The site on LolB, an outer-membrane lipoprotein from Sphaerotilaceae, offers few large side chains to grip. Its strands are rich in glycine, alanine and serine, with scattered hydrophobic residues and arginines around them. A binder has to cover this low relief without stranding polar groups. The binder here is a 74-residue minibinder.

Target sequence: MRVAALLLSLALAGCAQLPRAPVGDTAEAHLSGRLSVSVAGTVHNRGTGGAASFELFGDPQAGRLELTSPLGTLIARATWRPGMVSLQTPDGERRFDDLDSLTREMLGETVPVAALFDWLKARPWPAAPHQQTASGFEQLGWRIEPKLPALVATRVAEPVVTLRARLDEAP

Starting binder: PPPPSEALFDEFLRGYLSGSPEERRRVRDFYADIPEEVALRSMELAGIEYMSMEDRFAFIEFLREIRRRARRAQ

Computed backbone of the complex, before any changes:
Amino acid sequence: MRVAALLLSLALAGCAQLPRAPVGDTAEAHLSGRLSVSVAGTVHNRGTGGAASFELFGDPQAGRLELTSPLGTLIARATWRPGMVSLQTPDGERRFDDLDSLTREMLGETVPVAALFDWLKARPWPAAPHQQTASGFEQLGWRIEPKLPALVATRVAEPVVTLRARLDEAP
Amino acid sequence: PPPPSEALFDEFLRGYLSGSPEERRRVRDFYADIPEEVALRSMELAGIEYMSMEDRFAFIEFLREIRRRARRAQ
Repeated sequence: MRVAALLLSLALAGCAQLPRAPVGDTAEAHLSGRLSVSVAGTVHNRGTGGAASFELFGDPQAGRLELTSPLGTLIARATWRPGMVSLQTPDGERRFDDLDSLTREMLGETVPVAALFDWLKARPWPAAPHQQTASGFEQLGWRIEPKLPALVATRVAEPVVTLRARLDEAP
Repeated sequence: PPPPSEALFDEFLRGYLSGSPEERRRVRDFYADIPEEVALRSMELAGIEYMSMEDRFAFIEFLREIRRRARRAQ
């Protein structure tokens, strides 16, 4: 199951009664904007794509990522803290071992959500090595090209994944 | 239930073509910040069997208007 697929299927769900996020879960950091993801087709698969408004709260150890449709319907809410990673959708809640497992389920490909806190600030995530490039840096198998308030992140291995973000406000 | 790509376009068509002024504005603002190629890719994934030719033309014209507005704002 992919985020692009979930984004599209959940647009018509309406006002499903998703539980409120736990108090204090993500109050310290807040980044918001528009997010798009594109997964290139291969000889075996057609590919996929989608877009959502996003809100990212907290930090890599404890945080939340919320995706909403153009009309404001909650598409998905990923929540993580020590010992707990979960995904809430209108269809219910699922638990995961880690964020990589969650994004693989949501997107079909691992997306390093924990690194987004730094990438959206135009800097490498400290927890992993990086290499400088002419237009930014490479990290975790992704080419990161920040031109804030816009960001383009491309996973270069096939199938190519392109993540584009535009922040509502520059950090 | 329709595939995810088609559900998003149903929301676009309903919200933009038949929605309230607020809904139309939200749909317009949403797509104004999305690259045209991503929007077109989503339409391609929805496929012709799930979108009428009229709806596909309406979406393409909508994207063209978004681009025209962006050029004027430069």

All structures and outcomes below are computed, and none is measured. Mutations are always in the binder, and each mutant is made from and compared with the running best.

## Mutant 1: P1M/E11D

After P1M/E11D, the predicted affinity for the target is far higher. The starting binder has no reliable placement, whereas this one settles onto the site. Its N-terminal M1 rests against target P90. In helix 1, D11 lies against target L71 and hydrogen-bonds to that residue's backbone and to target S69. Aspartate is one methylene shorter than glutamate and may hold its carboxylate at a better distance from this loop, though the two mutations are not separated here. Both carry forward.

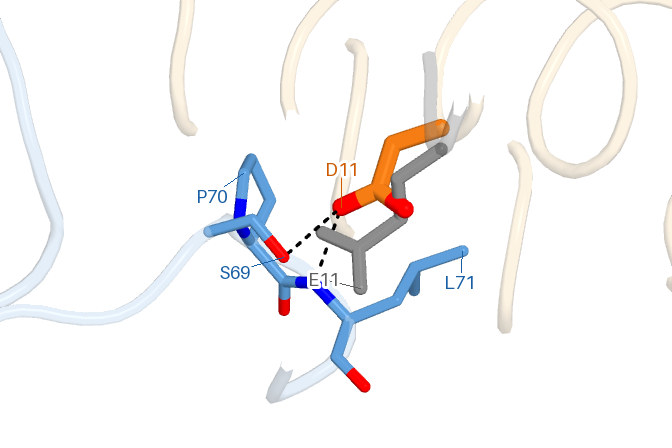
E11D near target S69, P70 and L71, with the old binder laid onto the new pose; old side chains are gray, new ones orange and target residues blue. In every panel, a dashed line is a polar contact in that particular model; some don't hold up in repeat predictions, and the text doesn't count them.

## Mutant 2: D33E/V38R

The D33E/V38R variant's predicted binding falls far short of the running best, and no dependable pose remains. In helix 2, D33 forms salt bridges with target R34 and R166, while V38 in helix 3 sits on target G50. Glutamate keeps the charge but changes its reach, and arginine brings bulk and positive charge to a close nonpolar contact. Either could be responsible.

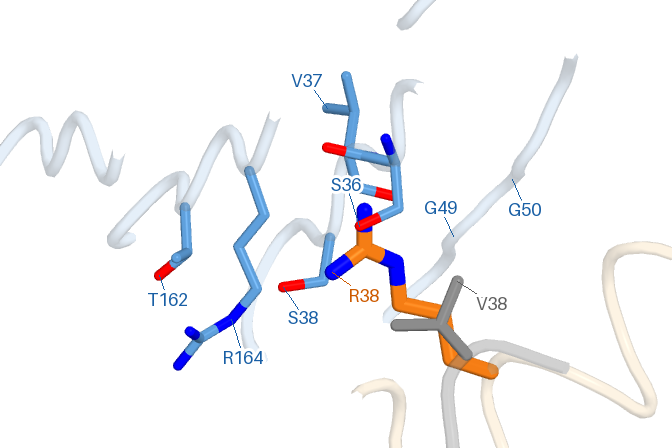
V38R, overlaid on the earlier pose, near target S36, G50 and R164.

## Mutant 3: D11E/G15R

Incorporating D11E/G15R is expected to reduce affinity sharply. The binder no longer docks convincingly. Restoring glutamate may disrupt the hydrogen bonds that D11 makes to target S69 and L71. However, binder G15 only grazes target L71, and a long arginine there could also crowd the loop.

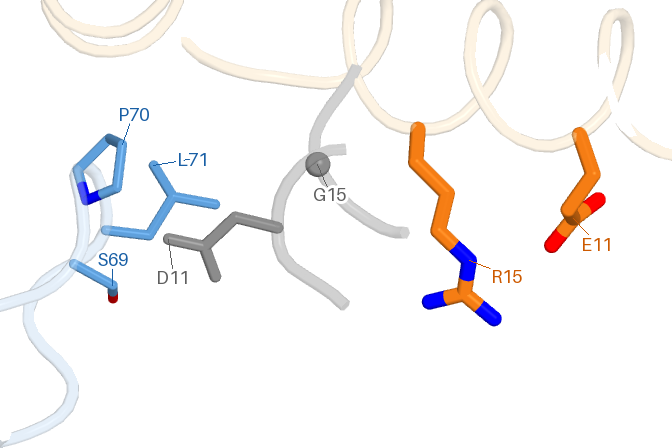
D11E/G15R, overlaid on the earlier pose, beside target S69, P70 and L71.

## Mutant 4: V38A/L45V

After V38A/L45V, modelled affinity is far lower, and the placement becomes uncertain. Both mutations shrink helix 3 side chains: V38 covers target G50, and L45 brushes target T48 and G49. Because glycine has no side chain to meet the binder halfway, shorter residues may leave this strand uncovered.

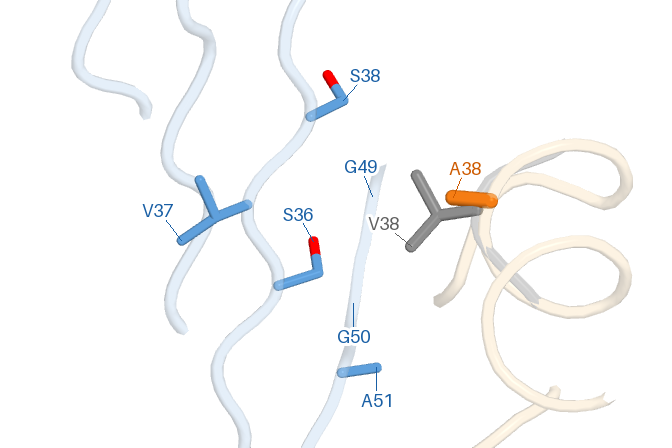
V38A, overlaid on the earlier pose, near target G49, G50 and A51.

## Mutant 5: D11Q/D33W

The D11Q/D33W variant is predicted to underperform the running best by a wide margin. It has no trustworthy pose. Two carboxylates disappear together, one hydrogen-bonded to the target's S69–L71 loop and the other paired with target R34 and R166. Glutamine can still hydrogen-bond but is longer and neutral, and tryptophan cannot form a salt bridge.

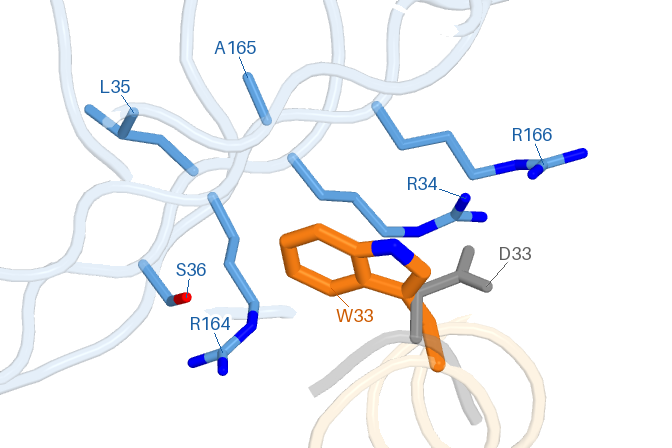
D33W near target R34, R164 and R166.

## Mutant 6: R26Y/R41T

Incorporating R26Y/R41T should, by the prediction, cut affinity severely. No clear docking mode survives. Binder R26, in helix 2, hydrogen-bonds to the backbone of target P70 and lies along L71. Binder R41, in helix 3, does likewise with the backbone of target G47 and with T48. A rigid tyrosine and a short threonine probably cannot reproduce that flexible reach, but the loss cannot be assigned to either alone.

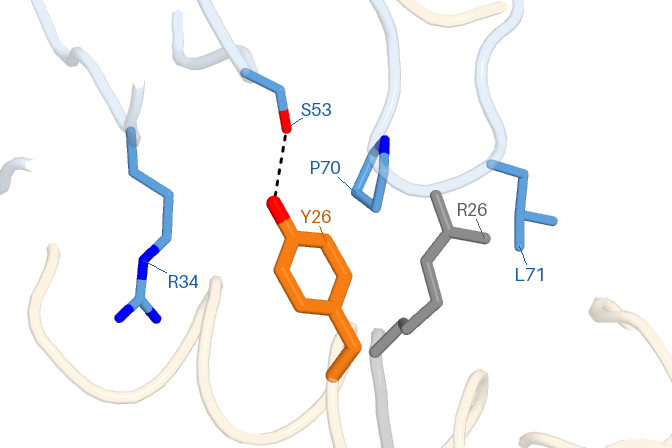
R26Y near target R34, P70 and L71.

## Mutant 7: D11F/D33Q

After D11F/D33Q, computed affinity is far lower, again without a reliable pose. Phenylalanine cannot replace the hydrogen bonds from binder D11 to target S69 and L71. Glutamine keeps position 33 polar but offers target R34 and R166 no countercharge. The result fits a need for at least one of these aspartates.

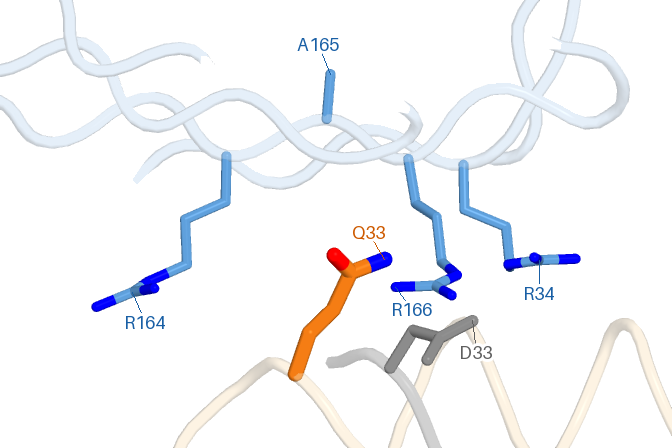
D33Q, overlaid on the earlier pose, near target R34, R164 and R166.

## Mutant 8: R41M/L45Q

The R41M/L45Q variant's predicted binding outperforms the running best. Binder M41 gives up arginine's hydrogen bond to target G47 but lies along G47, T48 and G49. Binder Q45 replaces leucine's glancing contact with a hydrogen bond to the backbone of target G49. A flexible nonpolar chain and an amide plausibly suit a strand whose backbone is so exposed. Arginine is evidently not required at position 41, at least alongside Q45. Both mutations carry forward.

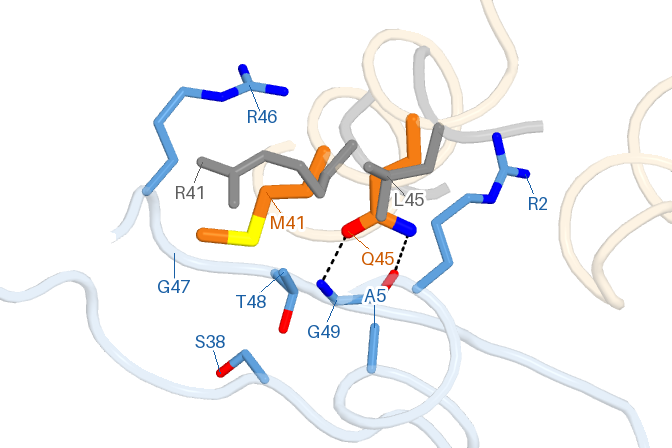
R41M/L45Q beside target G47, T48 and G49.

## Mutant 9: D11L/E23M

Incorporating D11L/E23M is predicted to reduce affinity greatly, and the binder loses its defined placement. Both D11 and helix 2's E23 touch target L71, so hydrophobic replacements might look attractive. Leucine, though, cannot hydrogen-bond to target S69 or the L71 backbone, which may outweigh any added nonpolar contact. E23M could also contribute.

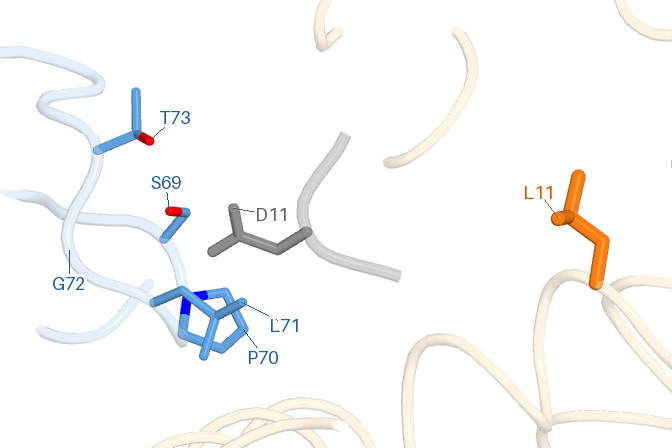
D11L, overlaid on the earlier pose, near target S69, P70 and L71.

## Mutant 10: S5E/V38F

After S5E/V38F, expected affinity is far lower. Binder position 5 makes no lasting target contact as either residue. Binder V38 sits on target S36 and G50, whereas F38 leaves G50 and lies across S36, V37 and S38. Binder Q45 also loses its hydrogen bond to target G49. The ring may be too large for helix 3 to seat properly, although an indirect effect of S5E remains possible.

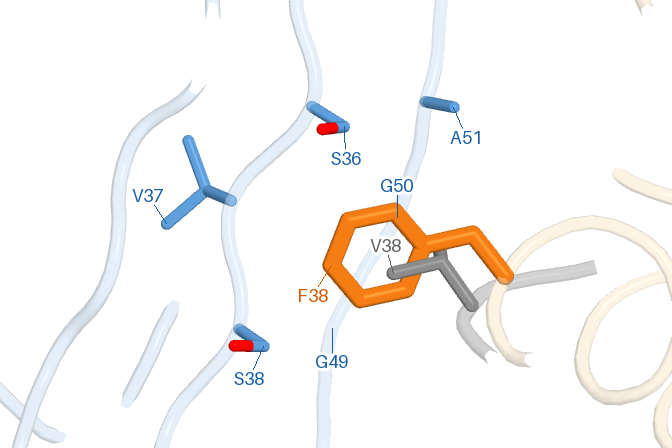
V38F near target S36, V37, S38 and G50.

## Mutant 11: P3L/P4I

The P3L/P4I variant is modelled to bind better than the running best. At the start of helix 1, L3 reaches target T89, where proline has no stable contact. Binder position 4 shifts from target I75 to G50, A51 and L67, and binder A7 takes up I75. Larger aliphatic side chains probably fill this largely nonpolar patch better, and removing the prolines may also reshape the helix end. The gain comes even though binder L8 leaves target S69 and Q45 loses its hydrogen bond to target G49. Both mutations carry forward.

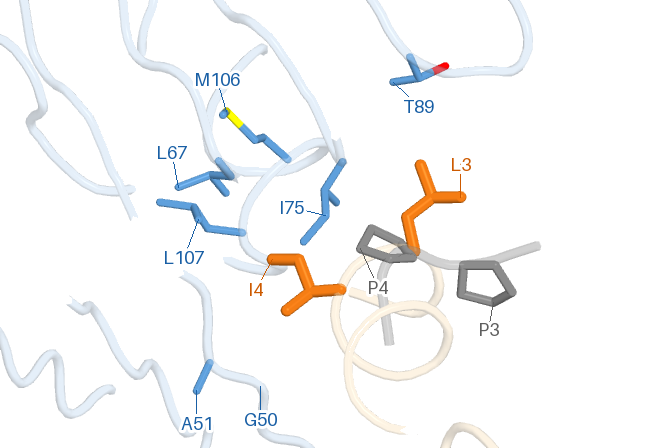
P3L/P4I among target G50, A51, L67, I75 and T89.

## Mutant 12: A7I/S18G

Incorporating A7I/S18G is expected to leave affinity about the same. Binder I7 keeps alanine's contact with target I75 and adds T73, while position 18 stays off the interface. Meanwhile, binder I4 moves from target G50, A51 and L67 to I75, so new contacts may simply offset lost ones. The running best stands.

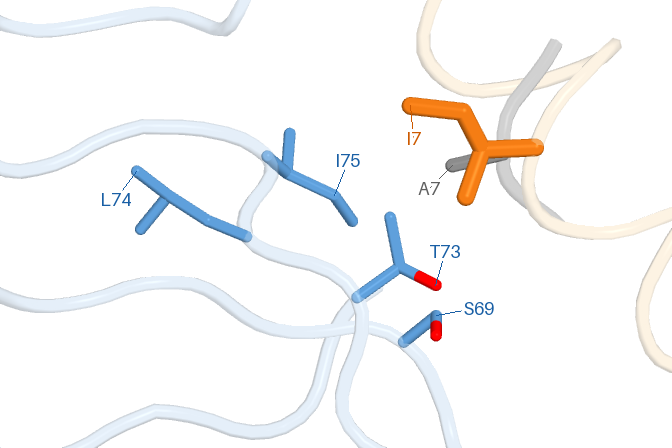
A7I near target S69, T73 and I75.

## Mutant 13: A7I/F9L

After A7I/F9L, predicted affinity is essentially unchanged. Neither residue at binder position 9 engages the target consistently. Binder I7 again touches target T73 and I75, and I4 makes the same shift to I75. The repeat suggests that A7I causes this rearrangement without a net benefit, and neither mutation is kept.

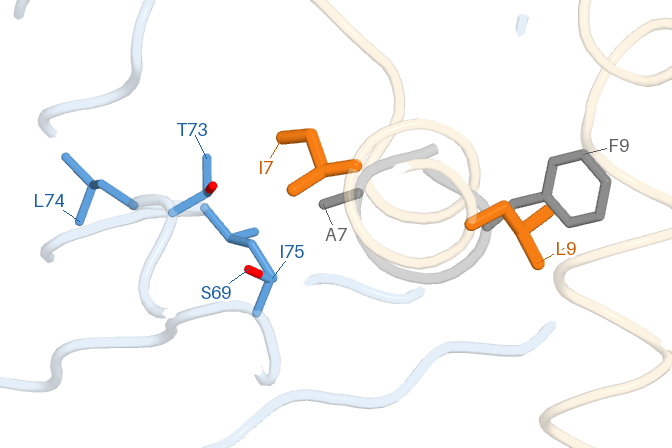
A7I/F9L, with target S69, T73 and I75 drawn.

## Mutant 14: M1P/A7I

The M1P/A7I variant's computed binding parallels the running best, which is retained. Proline gives up the contacts that binder M1 now makes with target V37, G49, G50 and L107. Binder I7 touches target S69, T73 and I75, and Q45 regains its hydrogen bond to target G49. Either these changes compensate or M1 matters little in this background. The latter would hint that E11D drives mutant 1's gain.

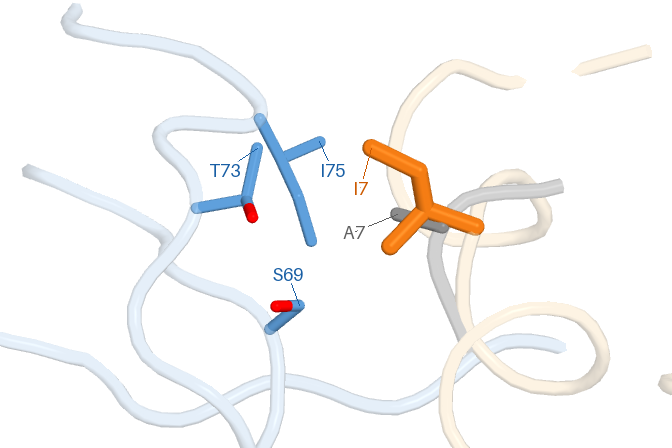
A7I beside target S69, T73 and I75.

## Mutant 15: A7H/F30V

Incorporating A7H/F30V is not predicted to alter affinity appreciably. In helix 2, F30 spans target R34, A51, A52 and P70, but valine keeps only P70. Binder H7 touches target S69 and I75, L3 gains target L87 and a backbone-to-backbone hydrogen bond with M106, and R14 reaches target L71. These helix 1 gains may make up for the missing ring. Neither mutation is kept.

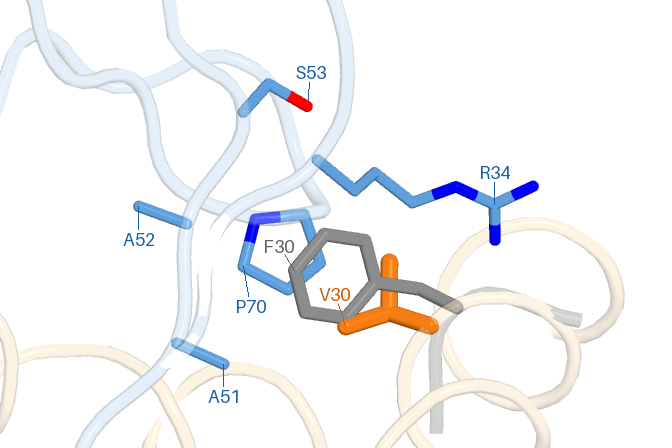
F30V near target R34, A51, A52 and P70.

## Mutant 16: L3Y/P35H

After L3Y/P35H, the modelled affinity is lower. Binder Y3 keeps leucine's contact with target T89 and adds a hydrogen bond to target E105. In the loop after helix 2, H35 touches target R164 just as proline does. The contacts do not explain the decline, though losing proline's rigidity could play a part. The mutant is set aside.

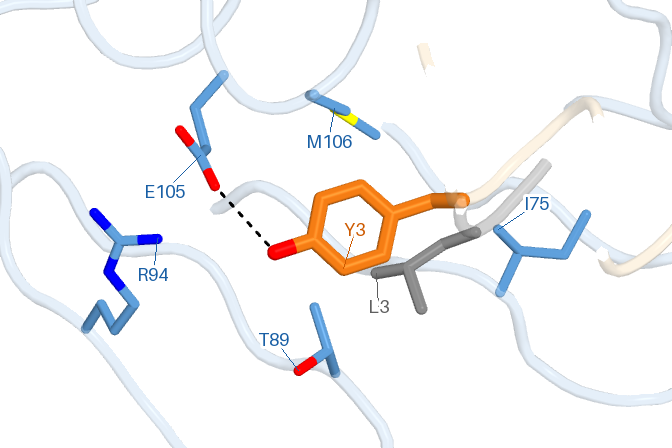
L3Y near target T89, E105 and M106.

## What the predictions favor

The overall best is mutant 11, which carries P1M/P3L/P4I/E11D/R41M/L45Q. It has a well-defined modelled interface and is predicted to bind far better than the start.

Final binder: MPLISEALFDDFLRGYLSGSPEERRRVRDFYADIPEEVALMSMEQAGIEYMSMEDRFAFIEFLREIRRRARRAQ

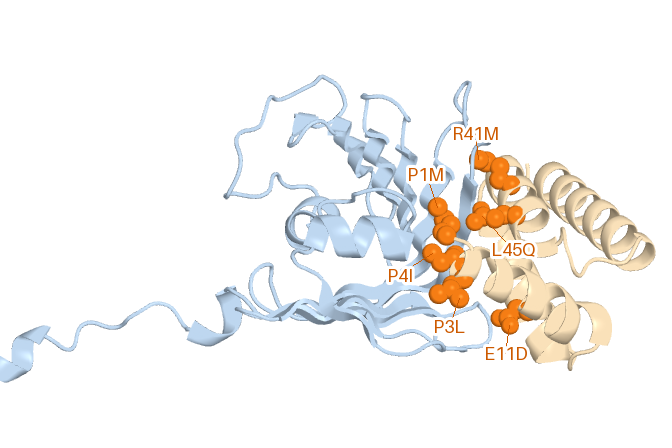
The final complex, with the target pale blue, the binder pale orange and side chains that differ from the start as orange spheres.

Every mutant changes two residues, so preferences at single positions are inferences. The predictions favor a short carboxylate at binder position 11, hydrogen-bonded to the target's S69–L71 loop. They also favor keeping binder R26 against the backbone of target P70, and binder D33 paired with target R34. Every mutant that replaces one of these three loses its pose.

Along the target's glycine-rich strand, they favor a medium, branched side chain at binder position 38, since mutants carrying alanine, phenylalanine or arginine there all fare far worse. Methionine at 41 with glutamine at 45 is preferred, although the glutamine's hydrogen bond is absent from the final model. Aliphatic residues at binder positions 3 and 4 suit the patch around target A51, L67 and T89.

Enlarging binder position 7 brings no predicted gain, and M1 and F30 appear replaceable in the combinations tried. Avoid trading the polar anchors for hydrophobic bulk, resizing V38, or assuming that an extra contact means higher predicted affinity.